User: The target is bacterial 5-carboxymethyl-2-hydroxymuconate Delta-isomerase: MPHFILHCSTDILEIHSIDTINQAVSMMAGDSGLFEIADIKVRVDSYDKYLVGHEKVPFIHVFSHIMQGRTVSQRQNLSQTIVRGLATMFPKVSNIAMNIYEFEKSTYCNTKMLEHEVF

The starting design is a 94-residue minibinder: GYKFLKEDISLETVETQIQNVKKVIKELNADENKTRYDYKAAYLVLYVFYEQLKLSGKAKQKGGRDRAKRMQKLLKILEKKIKEEKEKEKAAAQ

The two are predicted to dock like this:
Amino acid sequence: MPHFILHCSTDILEIHSIDTINQAVSMMAGDSGLFEIADIKVRVDSYDKYLVGHEKVPFIHVFSHIMQGRTVSQRQNLSQTIVRGLATMFPKVSNIAMNIYEFEKSTYCNTKMLEHEVF
Amino acid sequence: GYKFLKEDISLETVETQIQNVKKVIKELNADENKTRYDYKAAYLVLYVFYEQLKLSGKAKQKGGRDRAKRMQKLLKILEKKIKEEKEKEKAAAQ
Repeated sequence: MPHFILHCSTDILEIHSIDTINQAVSMMAGDSGLFEIADIKVRVDSYDKYLVGHEKVPFIHVFSHIMQGRTVSQRQNLSQTIVRGLATMFPKVSNIAMNIYEFEKSTYCNTKMLEHEVF
Repeated sequence: GYKFLKEDISLETVETQIQNVKKVIKELNADENKTRYDYKAAYLVLYVFYEQLKLSGKAKQKGGRDRAKRMQKLLKILEKKIKEEKEKEKAAAQ
């Protein structure tokens, strides 16, 4: 089930709140149609101490983890939508990126999957 | 449906996002390589701030009403652009 984990420099949070950022990322992920809306998990980690190359300039990176089985085109549209949306929200931040990791379906487990097991 | 958390969003923040979206629309209109998904990203961002403005209660106040109306107009423009680009993409795939 999908996770979108935004890592950023702390100055990002002076522009928009964590709640605003989480709601925007969640809505953009949901609009893809790839996920059940109730399953989308979003959160923000911020950093006071970091470098981008040799500089302390603003950055945003979204680490995403979704179940295997989506096409490359579906994954490209997902990352492009979220990055473009973040660029609109943060037009002065040049370092905005996202990548997509995939869960291996055969090793993924959640409590809902266990509800069908007979004890 | 999304349920948005109530935020005490400022009219200054809302105005900034209106201007950001207007700039993005202008840039996309001139971009030969844009797709419907570029306009959709702008739509989704604007929609978040529109809903936050409404939930804050400021959409009913002077200054906020004007911004809410301008946001609604931009959302309709973006909906139209998304539909137009979708039809162009469909025609190009034939």

Where do they meet?

Reply: The binder's first two helices and N-terminal loop cover a mostly helical site. The target offers nonpolar Ala24, Met27, Met28 and Met89, alongside polar His16, Gln23 and Thr88 and charged Asp19, Asp31 and Arg84. Every structure and binding outcome here is computed, not measured. Each variant is compared with the working design, the best so far.

User: Does Gln17Val strengthen the binder's hold?

Reply: No, predicted binding stays roughly where it was. In the binder's first helix, Gln17 hydrogen-bonds to target His16. Valine only grazes that residue, suggesting the bond contributes little.

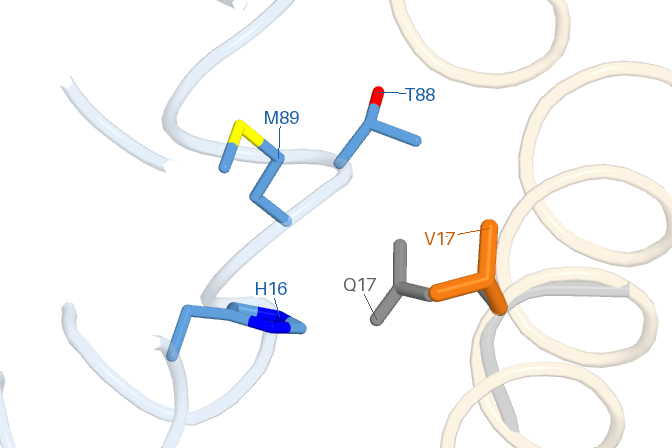
Gln17Val, with the old side chain gray, the new one orange, and target His16, Thr88 and Met89 blue. Here and below, any dashes link polar atoms that lie close in one sampled model; some don't hold up in repeat predictions, and the text doesn't count them.

User: With Asn20Thr and Lys40Tyr, would it hold more firmly?

Reply: No, far less firmly, by prediction. Binder Asn20 hydrogen-bonds to the backbone of target Thr88, while Lys40, in the second helix, forms a salt bridge with target Asp31 that neutral tyrosine cannot make. The variant has no reliable placement, so the cause remains uncertain.

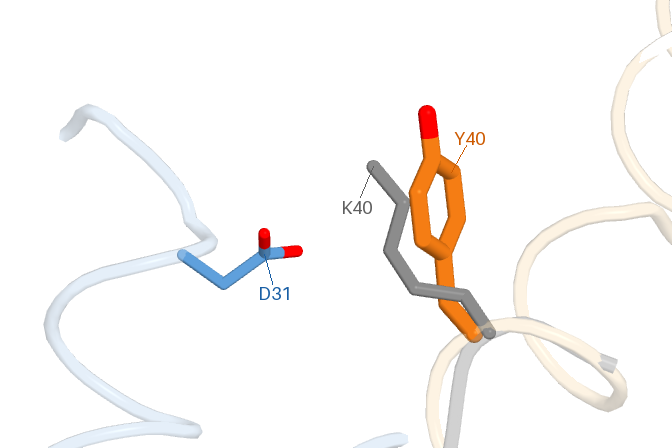
Lys40Tyr beside target Asp31, overlaid on the working design's pose.

User: Are Tyr2Ser and Val45Leu likely to make it stickier?

Reply: No, it is predicted to be much less sticky. Binder loop residue Tyr2 rests on target Ser26, Met27 and Ile37, and second-helix Val45 on target Gly85, Thr88 and Met89. Serine may cover too little, or leucine may crowd the helix, but no dependable structure emerges to settle this.

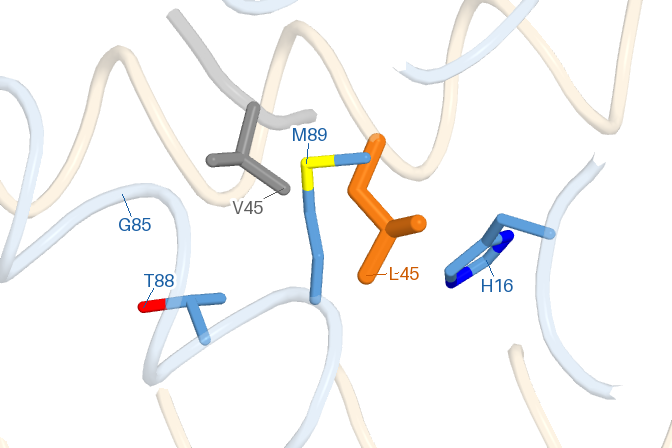
Val45Leu with target His16, Gly85, Thr88 and Met89.

User: Does the Leu5Gln variant bind more tightly than the working design?

Reply: No, modelled binding is essentially unchanged. This loop position stops packing against target Gln23 but keeps its backbone hydrogen bond there, which needs no particular side chain.

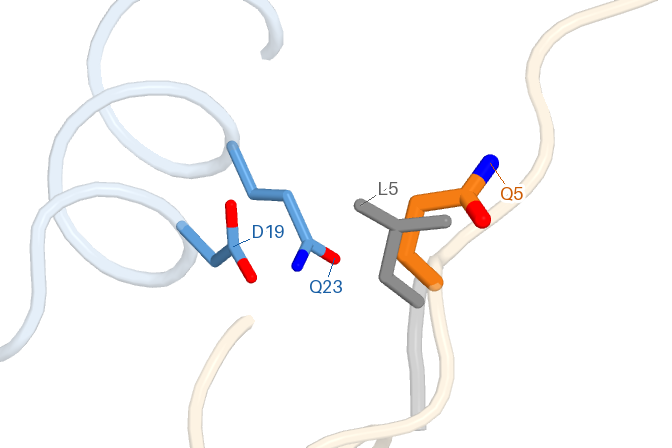
Leu5Gln with target Asp19 and Gln23.

User: Do Tyr2Phe and Leu44Asn strengthen binding?

Reply: No, computed binding stays about level. Phenylalanine keeps target Ser26 and Met27 but loses Ile37. In the second helix, asparagine gives up leucine's contact with target Met28 and hydrogen-bonds to Asp31, perhaps an even trade.

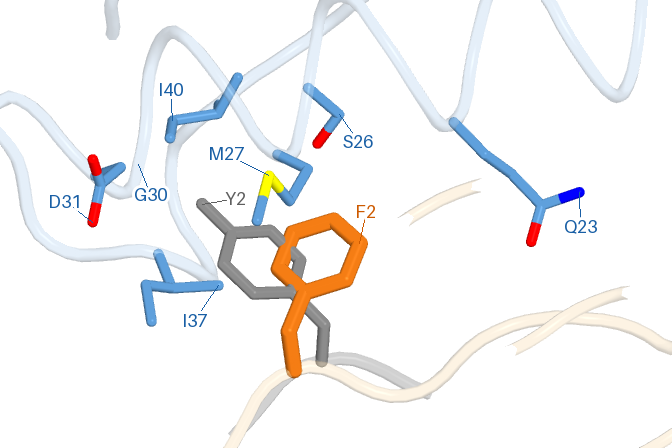
Tyr2Phe with target residues including Ser26, Met27 and Ile37.

User: Would Lys40Arg and Leu44Val give a firmer hold?

Reply: No, the expected hold is about as firm as before. Arginine preserves the salt bridge to target Asp31, and valine still reaches target Met27, Met28 and Asp31. This conserved chemistry seems sufficient, although binder Phe4 and Val48 lose touch with target Met27.

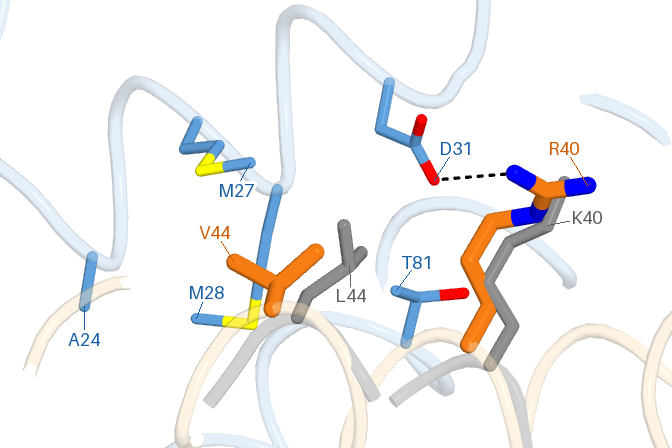
Leu44Val and Lys40Arg with target Ala24, Met27, Met28, Asp31 and Thr81.

User: Should Phe4Leu and Val45Met make the binder stickier?

Reply: No, far less sticky in the prediction, with no trustworthy pose. The substitutions remove a loop ring lying against target Gln23 and Met27 and lengthen the side chain facing target Gly85. Both variants enlarging binder Val45 fare badly, suggesting limited room, though neither isolates that substitution.

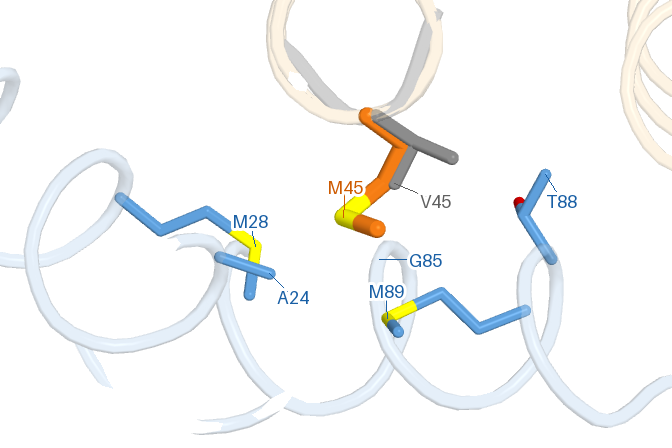
Val45Met with target Ala24, Met28, Gly85, Thr88 and Met89.

User: Does the Phe49Leu variant bind more tightly?

Reply: No, predicted binding is weaker. From the binder's second helix, Phe49 spans target His16, Thr20 and Met89. Leucine reaches only His16, so the broad ring probably fills space that the smaller side chain cannot.

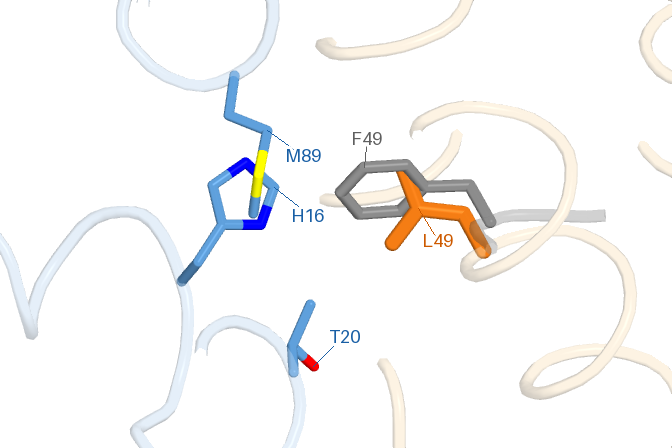
Phe49Leu with target His16, Thr20 and Met89.

User: Do Phe4Gln and Gln17Ser strengthen the hold?

Reply: No, modelled binding gets much weaker. Neither new residue keeps a stable contact, whereas their predecessors touched target Gln23, Met27 and His16. Hydrogen bonds from binder Leu5 to target Gln23 and binder Glu7 to target Ser17 also disappear, suggesting that the loop loosens.

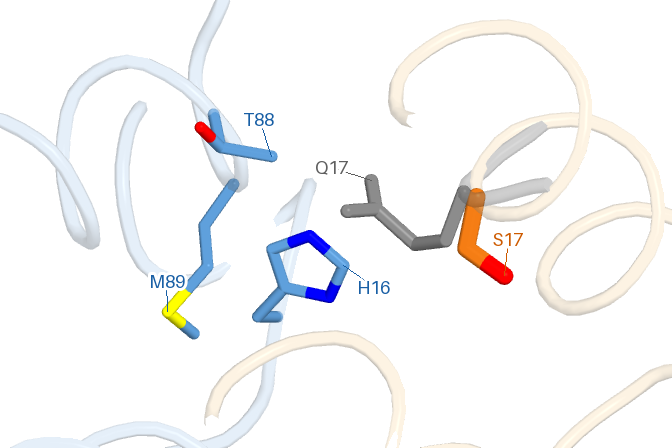
Gln17Ser with target His16, Thr88 and Met89.

User: With Gln17His, would the binder hold more firmly?

Reply: No, it is expected to hold less firmly. Histidine leaves target His16 for Thr88 and Met89, while binder Val45 loses target Thr88 and binder Phe4 loses target Gln23. A polar ring may be a poor partner for that largely nonpolar patch.

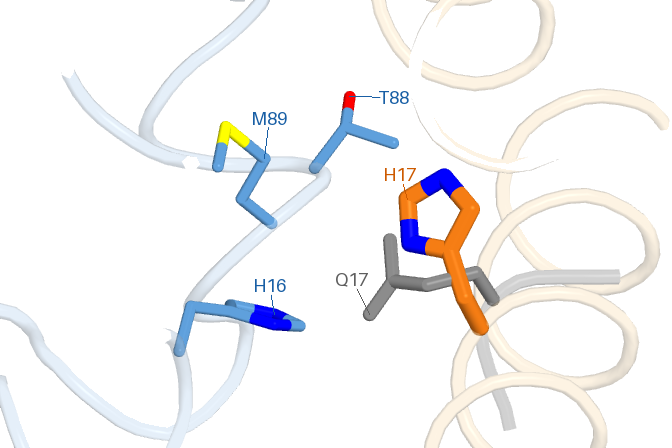
Gln17His with target His16, Thr88 and Met89.

User: Are Tyr2Phe and Gln17Met likely to make it stickier?

Reply: Yes, much stickier by prediction, and this variant replaces the start as the working design. Binder Met17 loses glutamine's hydrogen bond but spans target His16, Thr88 and Met89, plausibly because it is flexible and nonpolar. Binder Phe2 lies against target Gln23, Ser26 and Met27, and binder Val45 exchanges target Thr88 for Met28. Tyr2Phe appeared earlier without a gain, which points toward methionine, but neither substitution is tested alone.

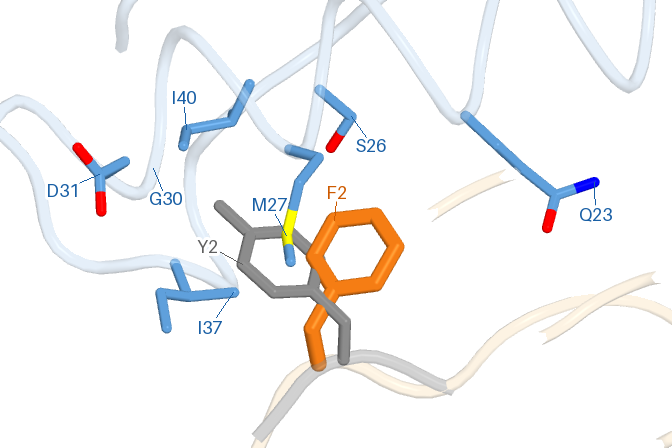
Tyr2Phe with target residues including Gln23, Ser26 and Met27.

User: Does the variant with Glu7Val and Val24Thr bind more tightly than that?

Reply: Yes, computed binding is tighter, and both substitutions carry forward. Binder Glu7 hydrogen-bonds to target Ser17 but sits near negatively charged Asp19. Valine merely brushes that surface and may relieve the repulsion. In the first helix, threonine turns a packing contact with target Thr88 into a hydrogen bond, and binder Gln52 gains one to target Gln23. Either substitution could be responsible.

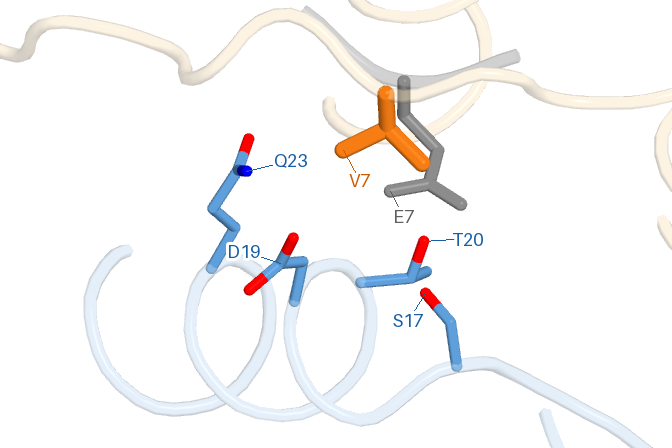
Glu7Val with target Ser17, Asp19, Thr20 and Gln23.

User: Do Leu5Arg and Met17Phe strengthen binding?

Reply: No, predicted binding stays roughly level. Arginine retains the backbone bond to target Gln23, and phenylalanine keeps target Met89 while losing His16. Nonpolar contact with that methionine may be enough.

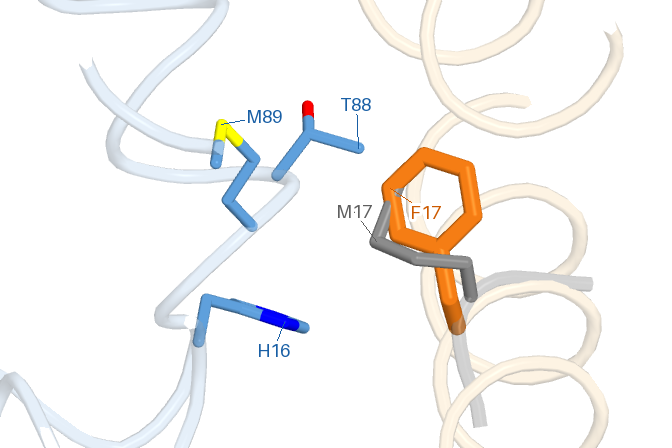
Met17Phe with target His16, Thr88 and Met89.

User: Would Ala41Gly give a firmer hold?

Reply: Yes, the modelled hold is firmer, and glycine joins the working design. In the binder's second helix, Ala41 presses against target Thr81 and Arg84, which glycine scarcely meets. However, binder Thr35 gains a hydrogen bond to target Gln80, binder Tyr37 packs against that same residue, and binder Asn20 against target Thr88. Removing a methyl group may let the surrounding surfaces settle closer.

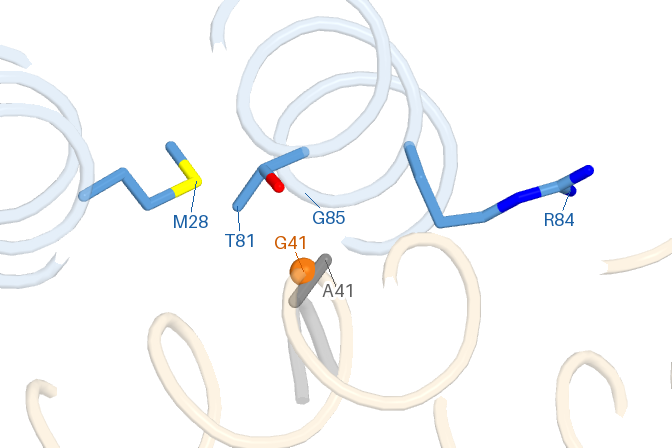
Ala41Gly with target Met28, Thr81, Arg84 and Gly85.

User: Are Phe2Tyr and Leu5Phe likely to add stickiness?

Reply: No, it is expected to be unchanged. Tyrosine adds hydrogen bonds to target Ser26 and the Gln23 backbone but loses Ile37, while phenylalanine repeats leucine's contacts with target Gln23. The new bonds may only repay the cost of displacing water.

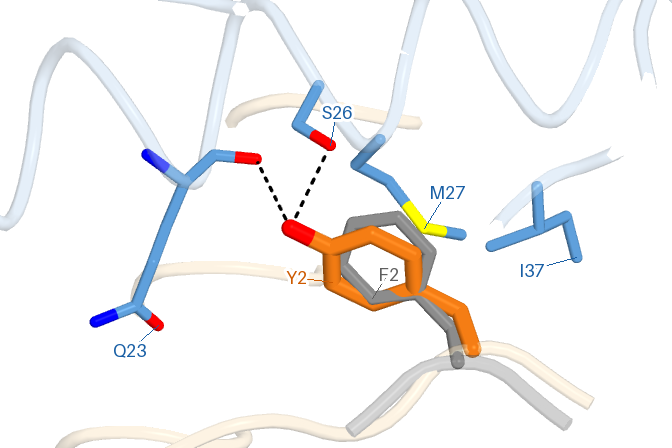
Phe2Tyr with target Gln23, Ser26, Met27 and Ile37.

User: Does the variant with Tyr37His and Gln52Leu bind more tightly?

Reply: No, computed binding is essentially the same. Both positions lie in the second helix. Histidine preserves tyrosine's contacts with target Asn77 and Gln80, while leucine forfeits hydrogen bonds to target Thr20 and Gln23. New packing by binder Phe4 on target Met27 and binder Val7 on target Asp19 may compensate.

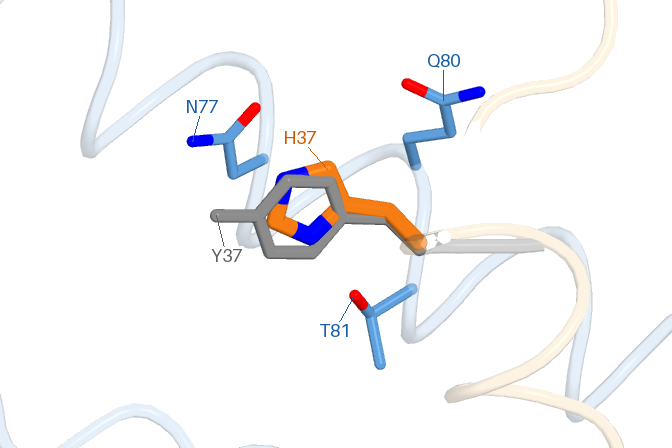
Tyr37His with target Asn77, Gln80 and Thr81.

User: Do Leu5Lys and Met17Ile strengthen the hold?

Reply: No, predicted binding stays about where it was. Lysine keeps the backbone bond to target Gln23 and adds a salt bridge to Asp19, with no evident net benefit. Isoleucine trades target His16 for Thr88 while retaining Met89.

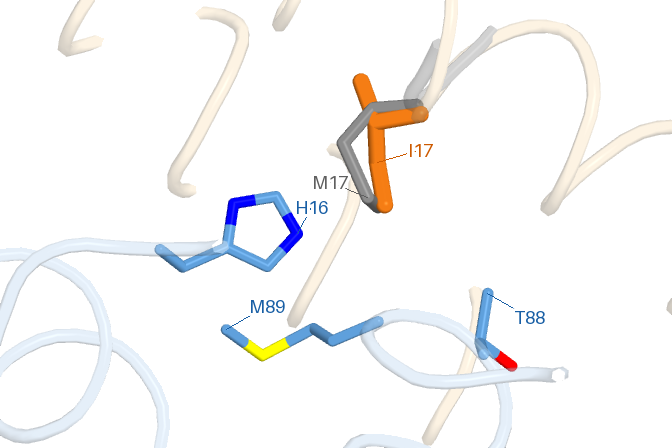
Met17Ile with target His16, Thr88 and Met89.

User: Which design ranks highest?

Reply: The one carrying Tyr2Phe, Glu7Val, Gln17Met, Val24Thr and Ala41Gly. It is predicted to bind far better than the start, with a confidently modelled interface. Its sequence is: GFKFLKVDISLETVETMIQNVKKTIKELNADENKTRYDYKGAYLVLYVFYEQLKLSGKAKQKGGRDRAKRMQKLLKILEKKIKEEKEKEKAAAQ

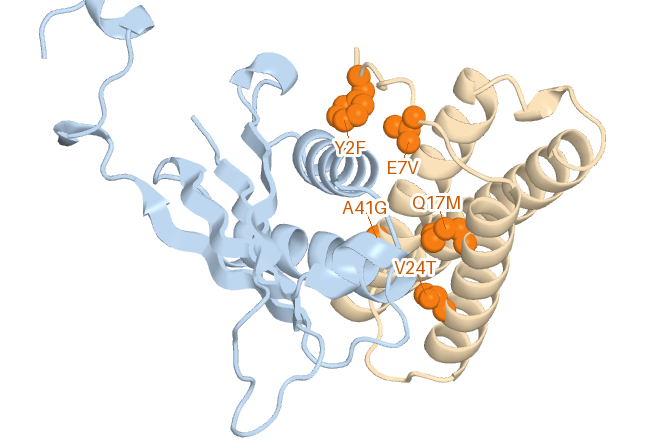
The whole complex, with the target pale blue, the binder pale orange, and side chains differing from the start as orange spheres.

User: What does this target want from a binder?

Reply: The predictions favor nonpolar cover for the target's methionines, supplied by binder Leu44, Val45, Tyr47, Val48 and Phe49, an aromatic ring at position 2, and methionine, isoleucine or phenylalanine at 17. They also favor glycine at 41 and, as a pair, uncharged valine at 7 with hydrogen-bonding threonine at 24.

Around that core, binder Asp38 pairs with target Arg84, a positive side chain at 40 pairs with target Asp31, and binder Asn20 bonds to the backbone of target Thr88. Binder position 5 accepts varied side chains, and 37, 44 and 52 show some tolerance.

The predictions disfavor leucine at 49 and histidine at 17. Enlarging binder Val45, replacing Phe4, putting serine at 2 or 17, and combining Asn20Thr with Lys40Tyr also look risky, though that evidence comes only from paired substitutions.